The target is a cytosolic fatty-acid binding proteins domain-containing protein from Steinernema.

Target sequence: MCENFIGKWKLVDSENFESYLKEIGVGMMTREMLENTKLLLEVSIDGDKVKMQSTTPVKSHTMEFKLDEETEYDTIDGRKMKAAFEIVDGKLLQHEEPTTSGYTTSSDIIRWIEDDKLIVKLESHGVISKRIYEKQ

Starting nanobody, numbered sequentially along the chain: QVQLVESGGGLVRPGGSLRLSCAASGSSISNFIMGWYRQAPGKQRELVARILYNRITFYADSVKGRFTISRDNAKNAVYLQMNSLKPEDTAVYYCNALPIYGWEDSYWGQGTQVTVSS

Structure prediction before any mutation:
């Protein structure tokens, strides 16, 4: 289940994230802010809701979801998305797509724990970003 | 590693139906997030349908209510049932497998042509 993801996590490595953000339609200023910022992620569970709170020096953003249900949220980068989350073999799978037609695209995101680190693989149209967080 | 082979494409009149199949070999599709994409001439490849580990499905707005994705892990296959086909559905349809494990890119089939014409 999602218990393995609970905690406070600091982003320590990011690969190809600007290209990923460009692929999903995130604007240049927002891409630059997210690429060059310290990012803290807090994961908590309240009943059957999972809460993910992302904090940068300039903004904080929260999304909530329940496993196996479609939900809607705003992303930290300003997109409006619908998504669903599943757990498979300890990995948290997320598919999200824009709720409006236009310039943003769908994405798949896979999260797992490896060597006490939170690993995030983000993919859209063959563009893959790898992000690694360490526990605080 | 997985190899993906699409079949079931063809020529069909508007309003008709086709069922696409994606046969996987070399690895179990249970290790992947599966989906169908399509590419019409002169257009970018677009997602048609996505299925997470056989529980949750997503569809492009243009096909919602007409197309159904399904997976059969025992047969190692993914399907796309396409009903009420329109000329705008004409494209090459590609099966896609995103590995749940590791850092590999998605795997793609070679595609199957669907042509909807009078």

All structures and changes in binding described here come from computation, not from experiment.

The first variant makes the edit D105G in the binder's CDR3, where the aspartate rests against target I128. Predicted binding is stronger, and the edit is carried forward. The glycine only grazes I128, so added contact does not explain the gain. Removing a charge from beside a hydrophobic side chain may help, as may a more flexible backbone.

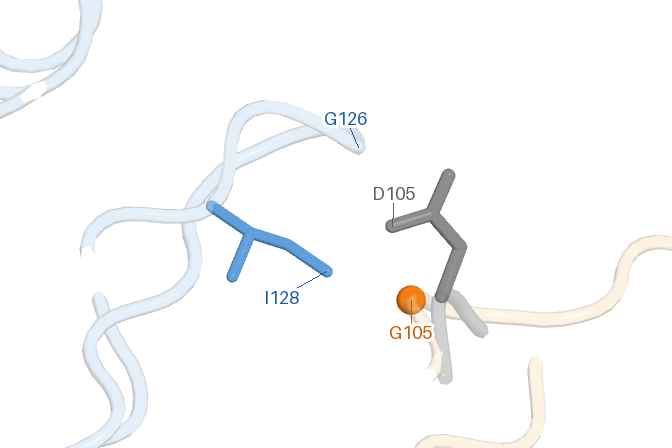
D105G near target G126 and I128, with the old side chain in gray, the new one in orange and target residues in blue. In every panel, a dashed line is a polar contact in that particular model; a bond that most other predictions lack is treated as absent in the text.

In CDR2, I56K replaces an isoleucine that lies against target D68, A84 and E86. This variant underperforms the best design so far in silico and is dropped. The lysine forms salt bridges with D68 and E86 but leaves A84, and binder Y53 and N54 lose their backbone hydrogen bonds to E86. The new charge pairs probably do not make up for unseating the loop.

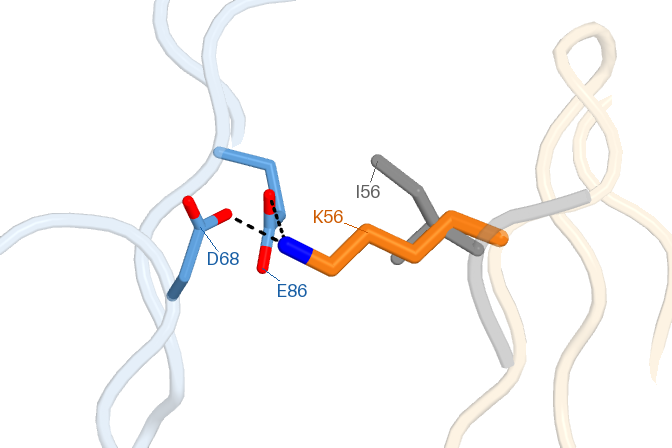
I56K with target D68 and E86, the old binder laid onto the new pose.

Y59Q changes a CDR2 tyrosine that only brushes target E97. The edit is predicted to be neutral and is not kept. The glutamine makes equally faint contact with target K82 and E97, suggesting that the position is too peripheral to matter much.

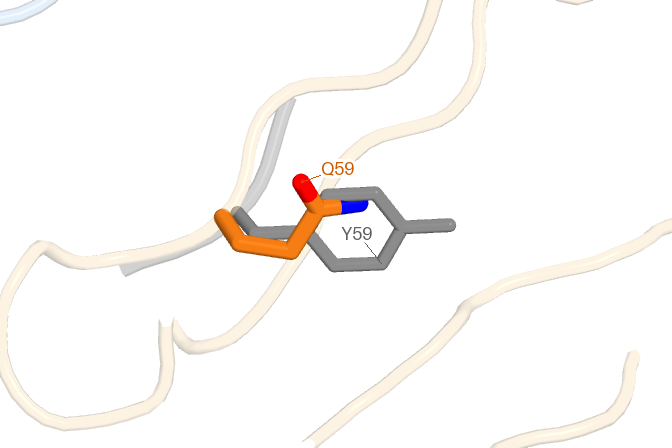
Y59Q, with no target residue close enough to be drawn.

The next variant pairs Y53W in CDR2 with G102Y in CDR3. Y53 leans on target V88 and makes a backbone hydrogen bond to E86, while G102 makes one to target K121. Predicted affinity is lower, so both edits are discarded. The new residues keep these interactions without adding any, and binder I56 loses touch with target E86. The extra bulk seems to bring no return, though this variant cannot show which edit is responsible.

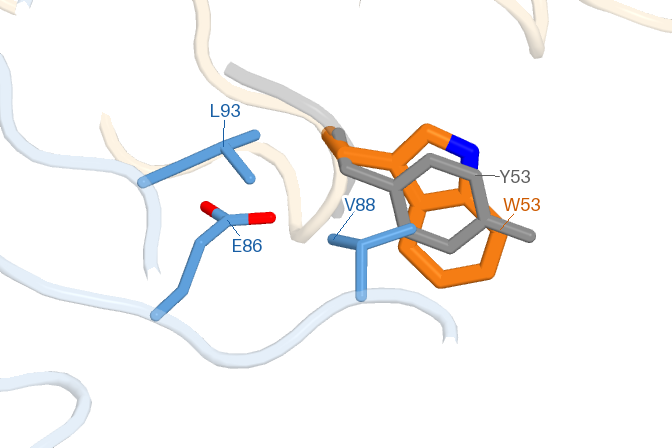
Y53W with target E86, V88 and L93.

R50N shortens a CDR2 arginine that lies along target H95 and forms a salt bridge with D108. Predicted binding is weaker, and the arginine stays. The asparagine touches H95 and hydrogen-bonds to it, but the salt bridge is gone, binder I33 and L98 part from target I110, and binder I56 parts from target E86. Charge need not be the cause: a short polar side chain may simply fill this space less well than a long one.

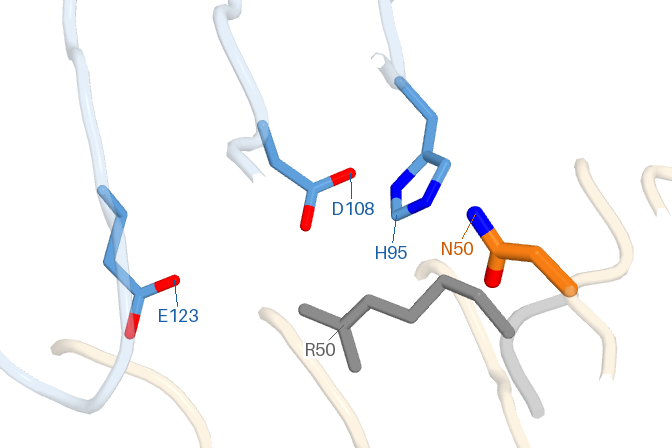
R50N with target H95, D108 and E123.

F58Y adds a hydroxyl to a CDR2 ring seated among target A83, A84, H95 and E97. It is predicted to be deleterious and is left behind. The tyrosine retains H95 and E97 but loses the alanines, and binder I56 moves off target D68. A likely reason is that the small nonpolar patch accommodates the hydroxyl poorly, displacing the ring.

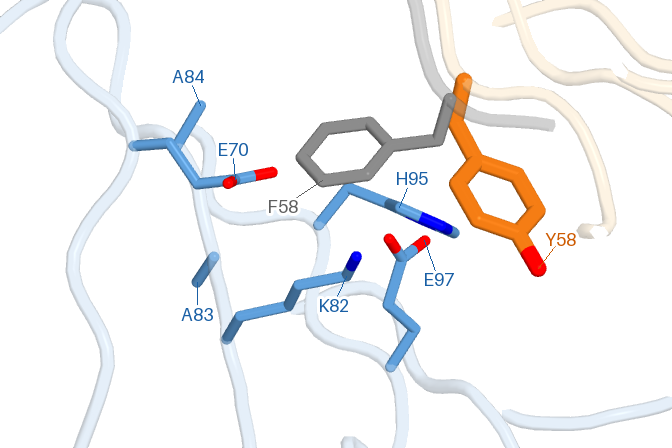
F58Y with target E70, K82, A83, A84, H95 and E97.

N54S and W103F are tried together. In CDR2, N54 has a backbone hydrogen bond to target E86; in CDR3, W103 covers target W112, I119, V120, K121 and K130. The pair outperforms the best design so far in silico, and both edits are adopted. The serine keeps the backbone bond and gains further hydrogen bonding to E86, while the phenylalanine covers the same patch as the tryptophan except for V120. Either a better polar fit or a more compact ring could account for the gain, and neither edit is tested alone.

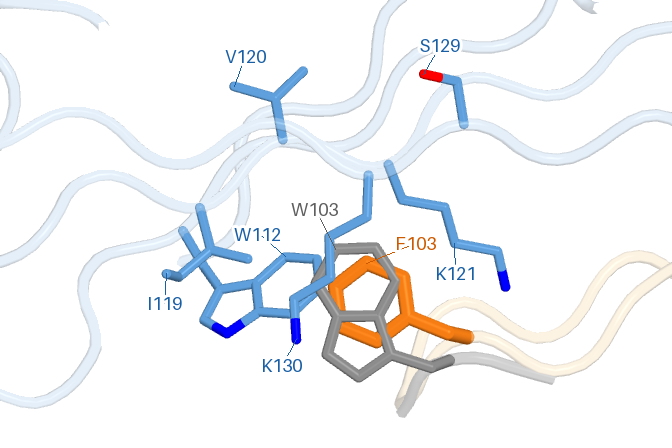
W103F with target W112, I119, V120, K121, S129 and K130.

Y53I puts a branched aliphatic residue in place of the CDR2 tyrosine, which now contacts target E86 and V88 as well as bonding to E86 through the backbone. Predicted affinity is essentially unchanged, and the edit is not taken up. The isoleucine reproduces all of these contacts, which suggests that the aromatic ring offers nothing special here.

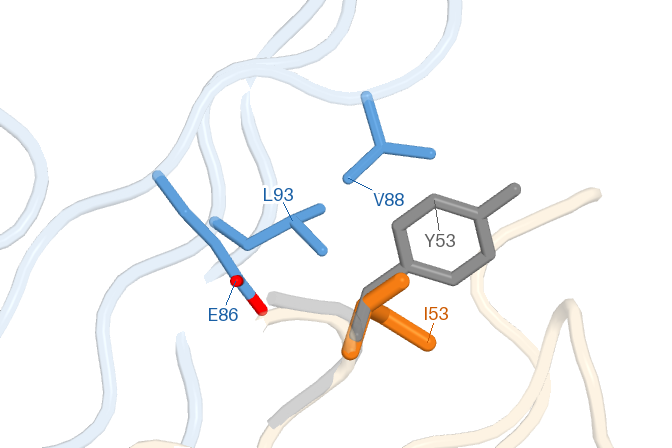
Y53I with target E86, V88 and L93.

Near the end of the binder's CDR3, S106G removes a serine that hydrogen-bonds to target E123. The variant performs about as well in silico as the best design so far, which keeps its serine. The glycine has no lasting contact with the target. The lost bond is presumably worth little, as is common when water can satisfy both partners.

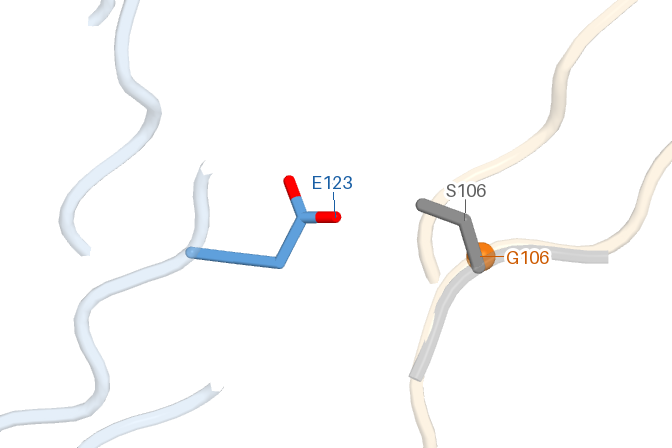
Binder S106G with target E123.

Y53G removes the CDR2 side chain that rests on target E86 and V88 altogether. Predicted affinity is higher, and this becomes the best design so far. The glycine gives up that packing but preserves the backbone hydrogen bond to E86. Nearby, binder I33 gains target D108 and I110, and binder L52 trades target E86 for L93, although binder L47 and F58 lose target E97 and K82, respectively. Without a side chain at 53, the neighboring hydrophobic residues may be free to settle closer to the target's sheet.

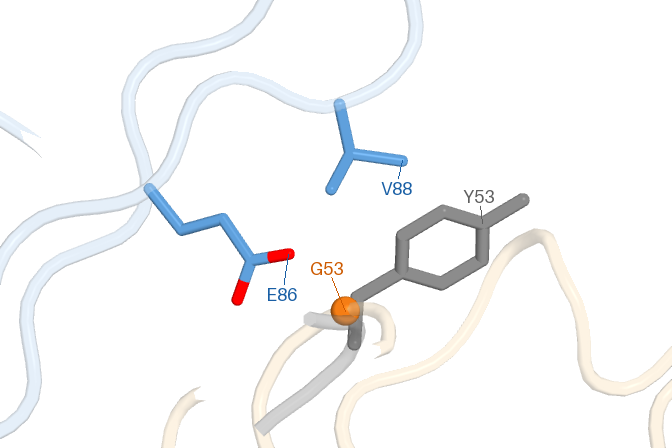
Y53G with target E86 and V88.

G53L introduces a leucine at the same position, where the glycine's only interaction is its backbone bond to target E86. The result is weaker predicted binding, so the glycine remains. The leucine keeps the bond and reaches target V88 and L93, and binder Y101 picks up target D89 and K91. However, binder I33, L52 and I56 lose target I110, L93 and E86, respectively. The leucine appears to make its contacts at its neighbors' expense.

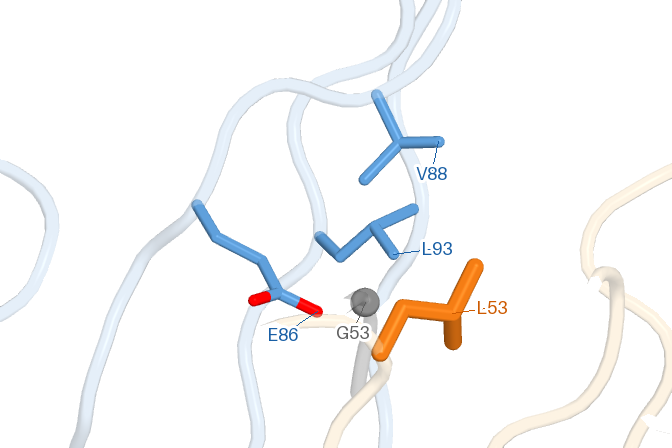
G53L with target E86, V88 and L93.

G53W instead swaps that glycine, with its backbone bond to target E86, for a large aromatic residue. It too underperforms in silico and is set aside. The tryptophan holds the bond and lies on target V88, and binder framework residues Y37 and R45 reach target H125. Yet binder I33, L52 and I56 suffer the same losses as with leucine, supporting the idea that bulk at 53 props the surrounding residues away from the target.

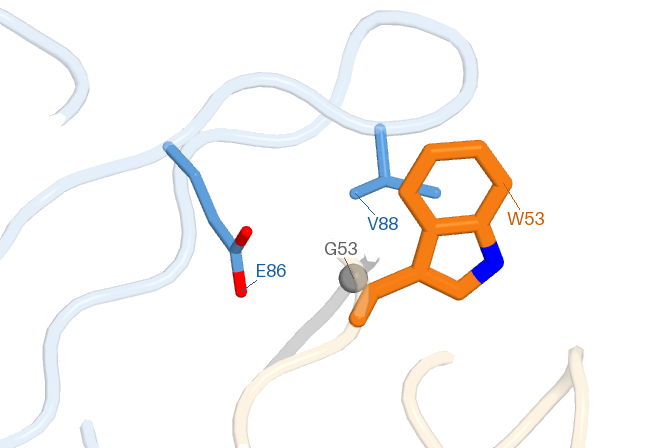
G53W with target E86 and V88.

In CDR3, G102I alters the glycine whose backbone hydrogen-bonds to target K121. The edit is predicted to be deleterious and is not retained. The isoleucine maintains the bond, but its side chain finds no partner. Farther off, contacts rearrange, with binder I33 leaving target D108 and binder L52 exchanging target H95 for F85. A β-branched residue may strain a loop conformation that glycine adopts easily, though the contacts do not establish this.

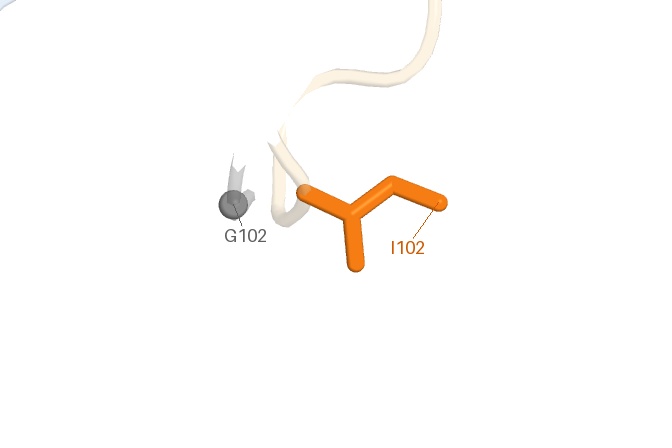
G102I, with no target residue near enough to be shown.

S54H and R55Y change adjacent CDR2 residues: the serine has a backbone hydrogen bond to target E86, and the arginine a salt bridge with target D68. Predicted binding is about the same, and neither edit is carried forward. The histidine preserves the backbone bond, while the tyrosine lies against E86 and the salt bridge disappears. Both positions may be tolerant, or the effects may cancel.

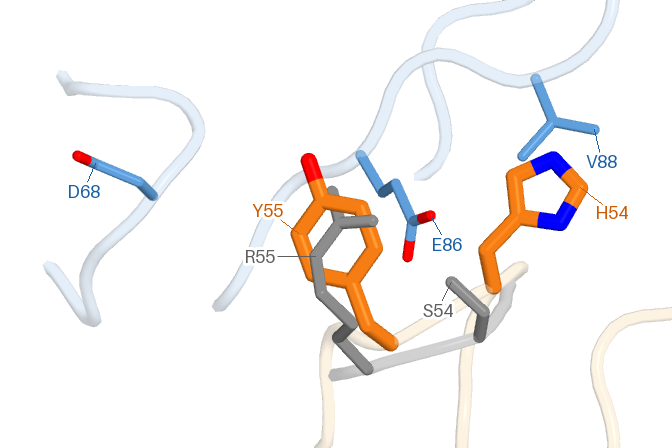
S54H and R55Y with target D68, E86 and V88.

Y59K places a positive charge where the CDR2 tyrosine skims target E97. There is no clear change in predicted affinity, and the tyrosine stays. The lysine also only skims E97 and forms no salt bridge. As with glutamine, the side chain seems too loosely engaged for its chemistry to count.

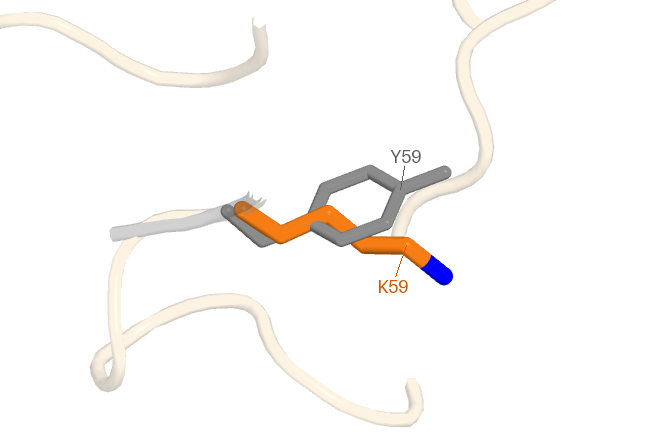
Y59K, with no target residue within drawing range.

Another variant combines I33W in CDR1 with G105P in CDR3. I33 nestles against target L93, D108 and I110, whereas G105 hardly reaches target I128. Predicted binding is much weaker, and both edits are rejected. The tryptophan keeps L93 and D108 and spreads to target Q94 and H95 but loses I110, while the proline rests on I128. Binder L52 loses target L93 and H95, and binder S54 loses its backbone bond to target E86. The indole may crowd CDR2 out of place, but the proline could also distort CDR3, and the two effects cannot be separated.

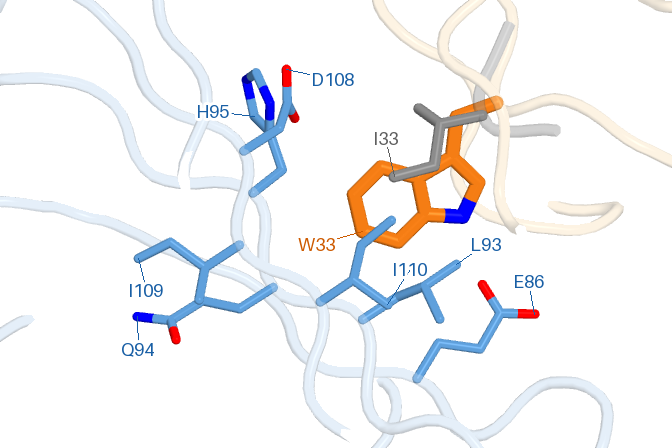
I33W with target E86, L93, Q94, H95, D108, I109 and I110.

R50M substitutes a long, uncharged side chain for the CDR2 arginine that contacts target H95 and pairs with D108. The edit is predicted to be neutral and is not adopted. The methionine stays on H95 without the salt bridge, and binder L47 takes over from binder L52 against that histidine. Set beside R50N, made on an earlier design, this suggests that length and packing matter more here than charge.

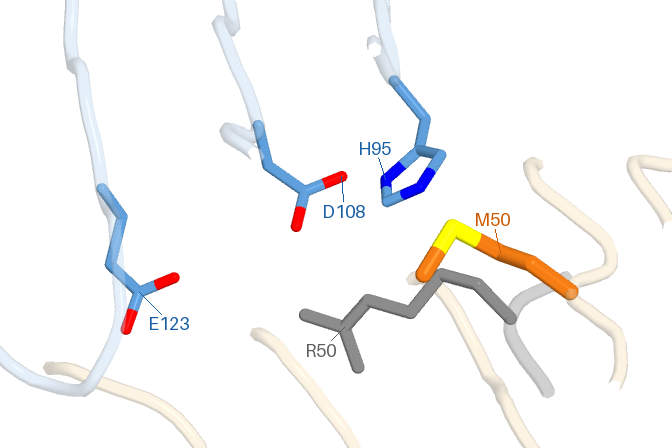
R50M with target H95, D108 and E123.

The best design overall carries Y53G, N54S, W103F and D105G. Its predicted binding is much stronger than that of the starting nanobody, and its interface is modelled with confidence.

Final sequence: QVQLVESGGGLVRPGGSLRLSCAASGSSISNFIMGWYRQAPGKQRELVARILGSRITFYADSVKGRFTISRDNAKNAVYLQMNSLKPEDTAVYYCNALPIYGFEGSYWGQGTQVTVSS

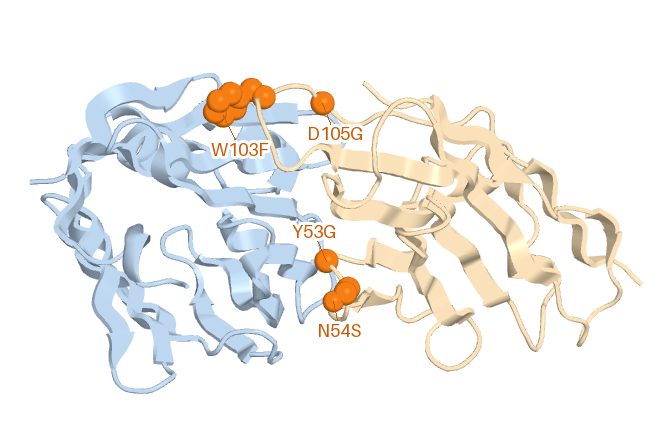
The whole final complex, with the target in pale blue, the binder in pale orange and the side chains that differ from the start as orange spheres.

The predictions favor a binder that lays moderately sized hydrophobic side chains across this target's strands. Binder I33, L52 and I100 gather around target L93, with I33 and I100 also reaching target I110, and binder L98 lies against target D108 and E123. Phenylalanine suits binder position 58, over target A83, A84, H95 and E97. An aromatic ring at binder 103 covers target W112, I119, K121 and K130. Binder position 50 appears to need a long side chain against target H95, with arginine and methionine serving about equally.

Backbone hydrogen bonds hold the loops in the model, linking binder G53, S54 and I56 to target E86, and binder P99, G102 and E104 to target K121. Glycine is the favored residue among those tried at binder 53 and 102, and is preferred to aspartate at 105. Binder S54 and F103 are supported only as a pair, while positions 59 and 106 seem to matter little.

The predictions argue against bulk at binder 53 or 102, a short polar residue at 50, lysine at 56, tyrosine at 58, and especially the combination of tryptophan at 33 with proline at 105. They favor a close fit of the loops as a whole over new contacts that push neighboring residues off the target.